Client: A tyrosine on a short helical stretch of my target, a DeoR family transcriptional regulator from Bacillales, touches all three CDR loops of my nanobody.

The target sequence is: MNELVASIRSEKSPLSGQSHRSSGNFSTEVLPTGTKRLLWEVVGGGVDPYDITFDVKKDVSGGSDPTELSGVISGNTSKVINARSLYIANPSGAQSSFIVNVYVVL

The starting nanobody is: EVQLVESGGGLVKPGGSLRLSCAASGFTFSLNFMAWFRQAPGKEREFVSAISPLGITRYARSVKGRFTISRDNAKNSLYLQMNSLRAEDTAVYYCAAVENTKSVKLVSQWEYWGQGTLVTVSS

Structure prediction before any mutation:
């Protein structure tokens, strides 16, 4: 059973050499009990969803933020990443802004 | 044990139709990308179509508009409806599955494979 728990807006691909992160963050601290996996969906972006990739990073104090998932495409799943704050980074392939919907799978 | 078993292949005349099925077991079907690939004699295995866990589809240019991929999560089954068949569609068709991928078109990205079902398009 898939339940939507976050919708995170991300801008189109940044210019070469520039960092980019989503305008919002996602916390796993409030996920339903028994959540086994997360499912990541891309909506928008002006192109075929399979042509958009992004990373998922953990927003940590000090130092560089760890990359938890790299090169995610729409439909990928992951195990739950224990974090107070996760964000979408390094989008590639989009022609316009897009939404990443995060679903939980029990 | 993961199993993917294709069926529905056969001999068909050009312009005809055929429906392939792939019965899956041994994994959580609804969480997997599913795909059809094909391999013609003397050629490398090539991408035909894929469908995400959420139903997002992609087709090779050569089959777009003629083939339709679908899945039935309740039956753990993947389908390929092939219409307007041509001689160049003659191949062994393979069902494939993977939980996560960076690209649906690349053969190396797929973890589980069926044994294949032969489709022959001939007068």
């Amino acid at each position: 059973m898939n339940e939507l728990v976050a919708s995170i807006r991300s801008e189109k691909s940044p210019l070469s050499g520039q960092s980019h992160r989503s305008s919002g963050n996602f916390s796993t601290e409030v996920l339903p009990t028994g959540t086994k996996r997360l499912l990541w969906e891309v909506v928008g972006g002006g192109v075929d969803p399979y042509d958009i990739t992004f990373d998922v990073k953990k927003d940590v104090s000090g130092g560089s933020d760890p990359t938890e998932l790299s090169g995610v495409i729409s439909g990928n799943t992951s195990k739950v990443i224990n974090a107070r704050s996760l964000y979408i980074a390094n989008p590639s392939g989009a022609q316009s802004s897009f939404i990443v919907n995060v679903y939980v799978v029990l | 044990e993961v199993q993917l078993v294709e069926s529905g292949g056969g001999l068909v005349k050009p312009g005809g139709s055929l429906r392939l099925s792939c019965a899956a077991s041994g994994f959580t079907f609804s969480l997997n990308f599913m795909a059809w690939f094909r391999q013609a004699p003397g050629k490398e295995r090539e991408f035909v179509s894929a469908i995400s866990p959420l139903g997002i589809t992609r087709y090779a240019r050569s089959v777009k508009g003629r083939f339709t991929i679908s899945r039935d999560n309740a039956k753990n089954s993947l389908y390929l409806q092939m219409n307007s068949l041509r001689a160049e569609d003659t191949a062994v068709y393979y069902c494939a599955a993977v939980e996560n991928t960076k690209s649906v078109k690349l053969v190396s990205q797929w973890e589980y494979w069926g044994q294949g079902t032969l489709v022959t398009v001939s007068s």

Consultant: That is target Y50, numbering each chain sequentially rather than by an antibody scheme. Every structure and binding outcome here is a computed prediction, with nothing measured experimentally. Each trial is compared with the parent, meaning the best design so far.

Client: The first trial is I56K, in the binder's CDR2. I56 lies against target Y50 and makes a backbone hydrogen bond to it.

Consultant: Predicted affinity is about the same, so the parent stays. Lysine keeps both interactions and also touches target P49. Its long aliphatic stem probably stands in for isoleucine.

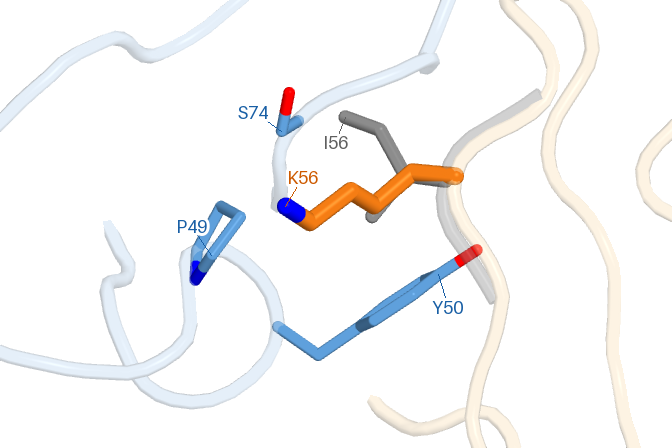
I56K beside target P49, Y50 and S74, with the old side chain gray, the new one orange and target residues blue. These views use one predicted model apiece and draw its polar contacts as dashes; the text follows the consensus of the predictions, so the two can differ.

Client: What about I51L? This CDR2 isoleucine only grazes target Y50.

Consultant: It comes out level in the prediction and is not kept. Leucine is just as peripheral, which likely explains the indifference.

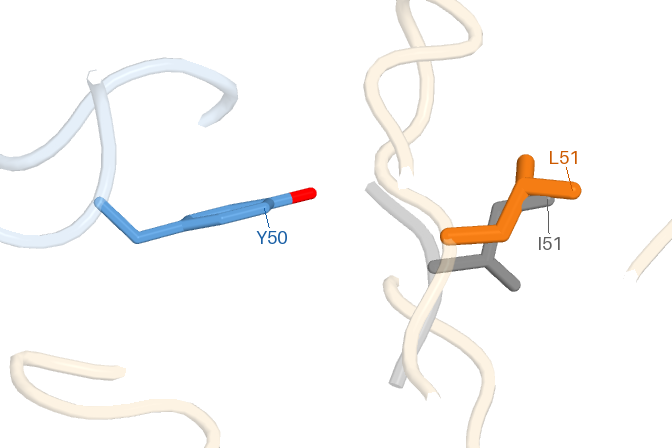
I51L near target Y50.

Client: And R58I? In CDR2, R58 rests against target D48 and Y50 and forms salt bridges with D48 and D51.

Consultant: That is expected to reduce affinity. No reliable bound arrangement emerges, so I can only infer that the two aspartates favor a positive partner.

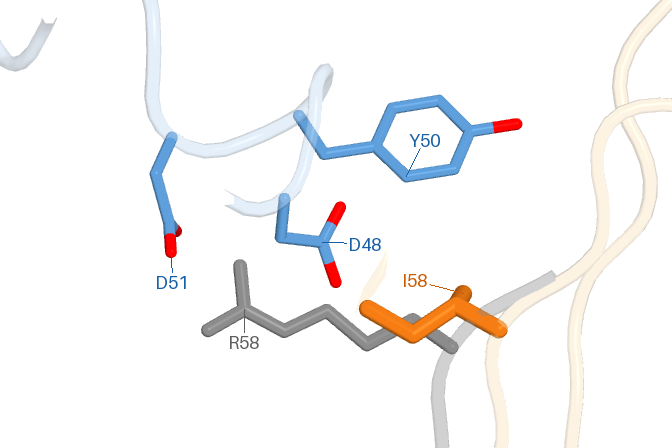
R58I with target D48, Y50 and D51.

Client: F33N changes a CDR1 ring that contacts target Y50, I73, G75 and N76.

Consultant: It comes out behind in the prediction. The nanobody cannot be placed with confidence; plausibly, a small polar amide fails to cover the surface the ring does.

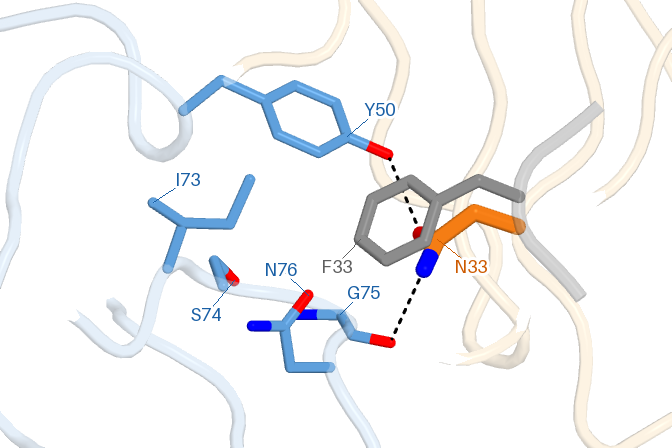
F33N among target Y50, I73, G75 and N76.

Client: What about R58I+E99D? R58 pairs with the target aspartates, while E99 in CDR3 forms a salt bridge with target R37.

Consultant: The pair is computed to be unfavorable, and there is no dependable complex to inspect. R58I already loses alone, so the effect of shortening the acid at 99 is unclear.

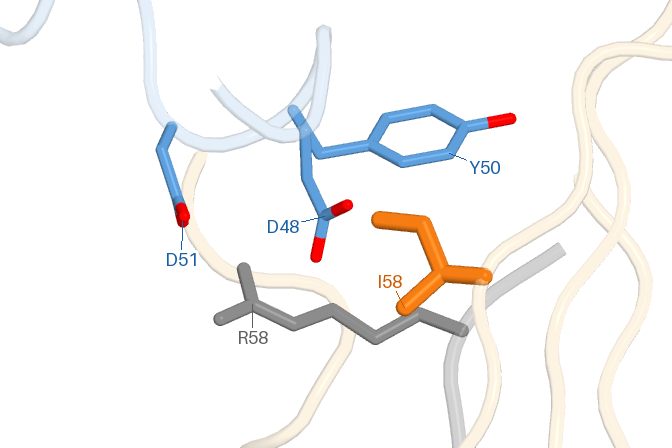
R58I, from R58I+E99D, with target D48, Y50 and D51.

Client: S52L replaces a CDR2 serine that sits against target Y50 and makes a backbone hydrogen bond to it.

Consultant: It is predicted to bind far more weakly. The bound geometry is uncertain, but a branched hydrocarbon may be too bulky or too nonpolar for this spot.

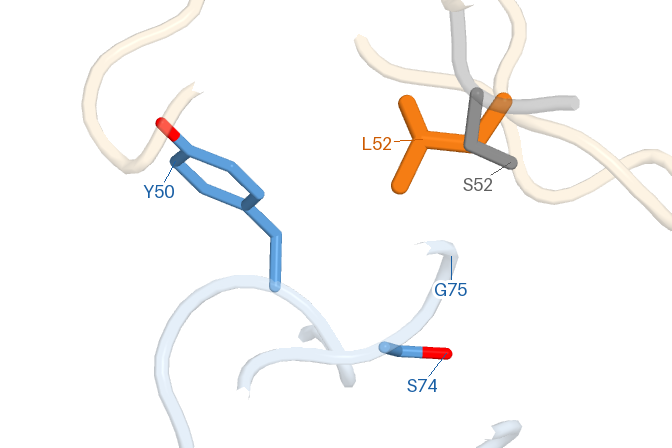
S52L beside target Y50, S74 and G75.

Client: How does R58E fare, at the arginine bridging target D48 and D51?

Consultant: The modelled interface deteriorates, and the starting design remains the parent. Without a trustworthy placement, repulsion between glutamate and the aspartates is only a likely explanation.

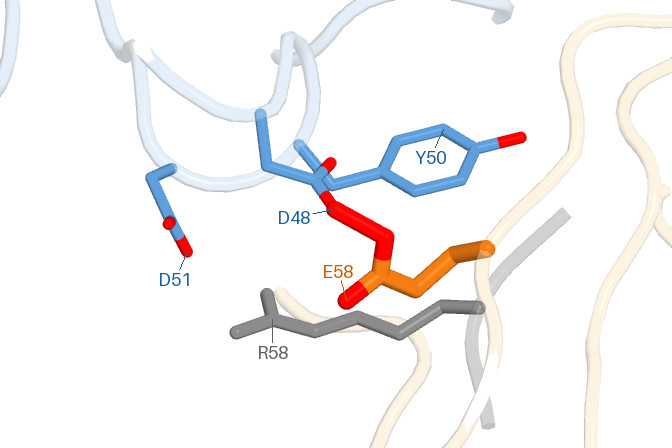
R58E with target D48, Y50 and D51.

Client: S52N returns to the serine lying against target Y50.

Consultant: This is expected to enhance affinity greatly, and it becomes the parent. N52 keeps the serine's contacts and adds hydrogen bonds to target Y50 and the backbone of target S74, while binder L54 gains contact with target G75. The amide seems to tie two parts of the site together. Leucine is similar in size, so polarity probably makes the difference.

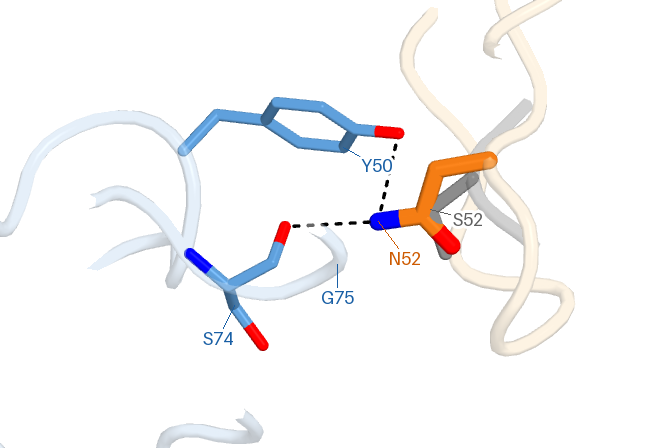
S52N beside target Y50, S74 and G75.

Client: What does R58E do on this parent, where R58 touches target Y50 and pairs with D51?

Consultant: It comes out far behind in the prediction. Glutamate still touches Y50, but the salt bridge is gone and its negative charge sits near target D48. That supports the idea of repulsion from an acidic patch.

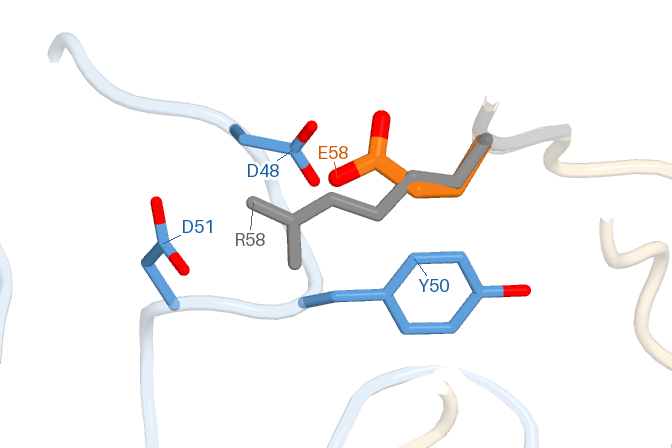
R58E on the S52N parent, with target D48, Y50 and D51.

Client: And I56L? Here I56 contacts target P49 and Y50, with its backbone hydrogen bond to Y50.

Consultant: The modelled interface improves, and L56 is carried forward alongside N52. Leucine makes the same contacts, and binder N52 loses its backbone hydrogen bond to Y50, so the contacts do not explain the gain. Different branching may simply fit the two target rings better.

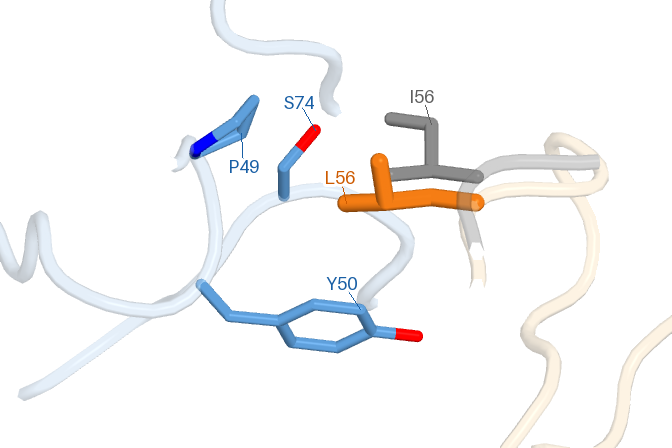
I56L beside target P49, Y50 and S74.

Client: What about R58I now, with the arginine still against target Y50 and paired with D51?

Consultant: It is predicted to bind more weakly. Isoleucine preserves the contact with Y50 but cannot form the salt bridge, suggesting that packing alone does not replace the charge.

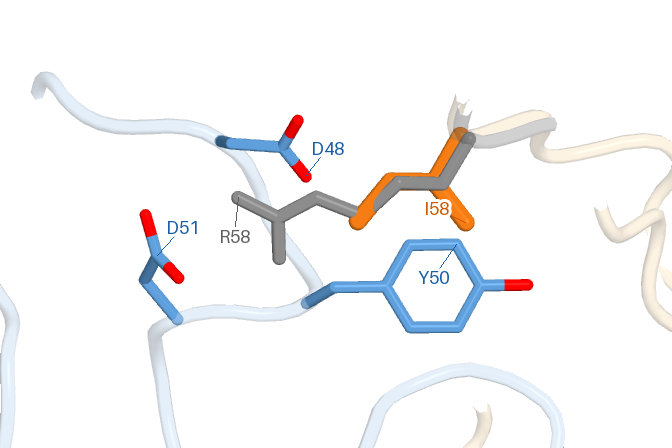
R58I on the S52N+I56L parent, with target D48, Y50 and D51.

Client: L56W changes the leucine that lies on target P49 and Y50 and hydrogen bonds to Y50 through the backbone.

Consultant: That is computed to be strongly unfavorable. Tryptophan retains those interactions, and binder P53 gains contact with target G75. However, binder N52 trades its side-chain hydrogen bond to Y50 for a backbone one. I suspect the large indole disturbs the neighboring loop geometry.

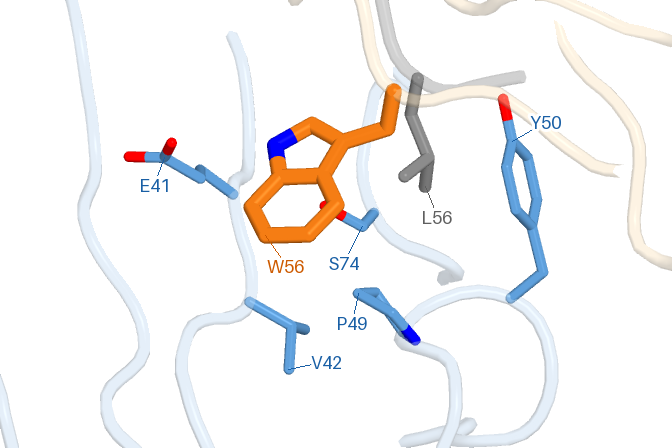
L56W among target E41, V42, P49, Y50 and S74.

Client: In CDR3, T101 makes a backbone hydrogen bond to target N76. What happens with T101K?

Consultant: It is expected to reduce affinity sharply. The backbone bond survives, and binder N100 even gains a hydrogen bond to N76, so the contacts leave the loss unexplained. Perhaps compact, branched threonine supports the loop better than a flexible, charged lysine.

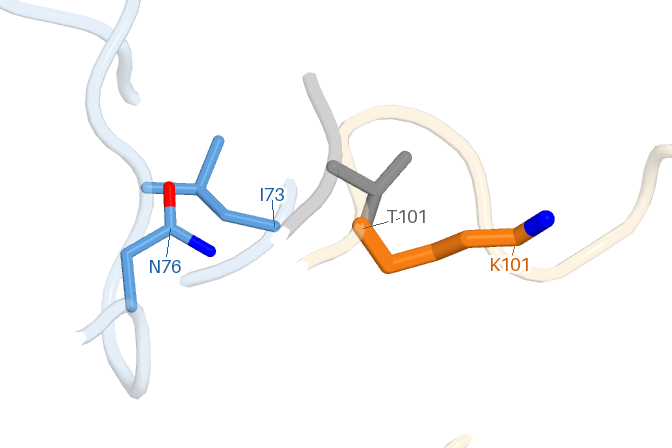
T101K near target I73 and N76.

Client: And E99L+N100T? E99 pairs with target R37, while N100 touches target N76 and hydrogen bonds to the backbone of T77.

Consultant: The pair comes out ahead in the prediction, and both mutations join the parent. L99 lies against R37 without a salt bridge, and T100 only brushes R37, N76 and T77. Nonpolar contact with the arginine's stem may be worth more than polar bonds that compete with water, but neither mutation can be credited separately.

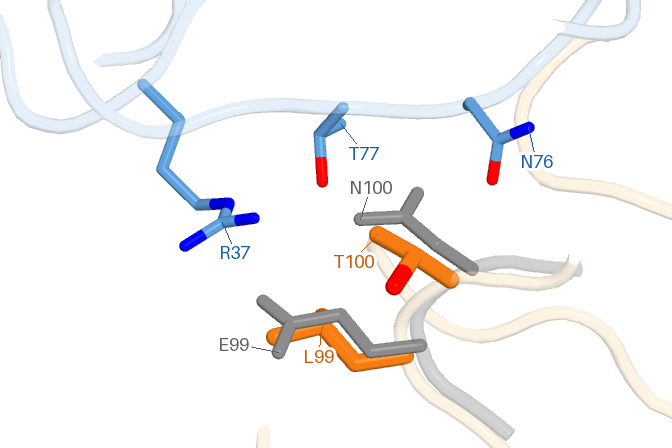
E99L+N100T with target R37, N76 and T77.

Client: F33Y adds a hydroxyl to the CDR1 ring, which now contacts target I73, G75 and N76.

Consultant: The modelled interface deteriorates badly. Tyrosine keeps those contacts, reaches target Y50, and hydrogen bonds to target N76 and the backbones of S74 and N76. Binder N52 and P53 gain contact with G75, and N52 regains its backbone bond to Y50, but binder L54 loses G75 and L99 loses target R37. Accommodating the hydroxyl may shift the interface at a cost the new bonds do not repay.

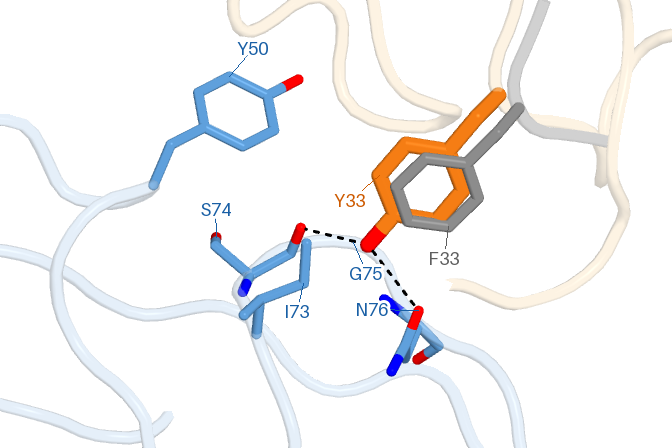
F33Y among target Y50, I73, S74, G75 and N76.

Client: What about L56I+T101S? L56 rests on target P49 and Y50, and the two positions make backbone hydrogen bonds to target Y50 and N76, respectively.

Consultant: This variant is predicted to bind more weakly, although those contacts all persist. It undoes the earlier favorable I56L, which may account for the decline, but losing threonine's methyl group could also contribute.

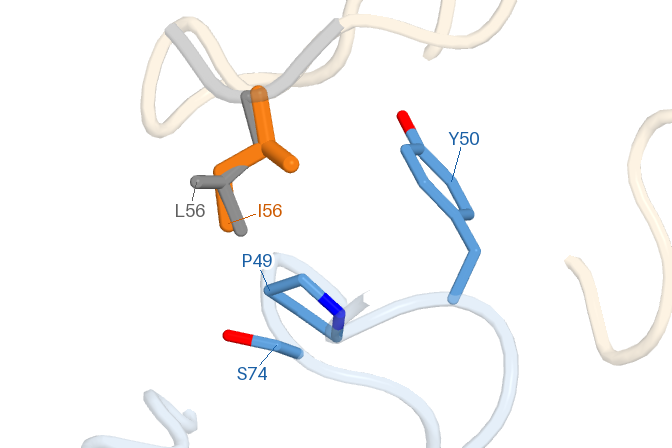
L56I, from L56I+T101S, beside target P49, Y50 and S74.

Client: And L54W+K102M? L54 in CDR2 contacts target L39, E41 and G75, and K102 in CDR3 touches target G71.

Consultant: Together they are computed to be highly unfavorable, so the parent stays. No convincing complex emerges. Tryptophan might crowd the target's strands, though its effect cannot be separated from the loss of the lysine.

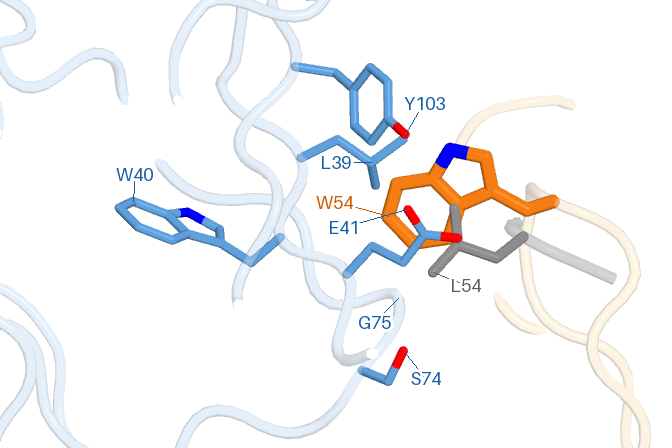
L54W, from L54W+K102M, near target L39, W40, E41 and G75.

Client: Which design is best overall?

Consultant: The one carrying S52N+I56L+E99L+N100T. It is predicted to bind far more tightly than the start, with a confidently modelled interface.

Its sequence is: EVQLVESGGGLVKPGGSLRLSCAASGFTFSLNFMAWFRQAPGKEREFVSAINPLGLTRYARSVKGRFTISRDNAKNSLYLQMNSLRAEDTAVYYCAAVLTTKSVKLVSQWEYWGQGTLVTVSS

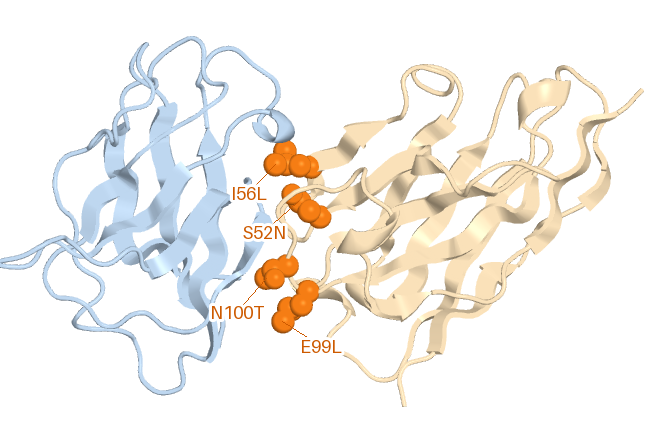
The final complex, with the target pale blue, the binder pale orange and side chains that differ from the start as orange spheres.

Client: So what does this target want from a binder?

Consultant: The predictions favor surrounding target Y50 with complementary side chains. Asparagine at binder position 52 links that tyrosine to the target's S74 backbone, leucine at 56 covers target P49 and Y50, and arginine at 58 adds a positive charge facing target D51. Around target N76, they favor phenylalanine at binder 33 and threonine at 101. Near target R37, binder L99 and T100 are favored as a pair, so a salt bridge there appears dispensable. Binder L31, L54, K102 and V104 complete the modelled interface, though none is varied alone.

The predictions argue against glutamate or isoleucine at binder 58, leucine at 52, tryptophan at 56, lysine at 101, asparagine or tyrosine at 33, and L54W+K102M. Added hydrogen bonds seem to help only where the side chain fits without displacing the packing around it.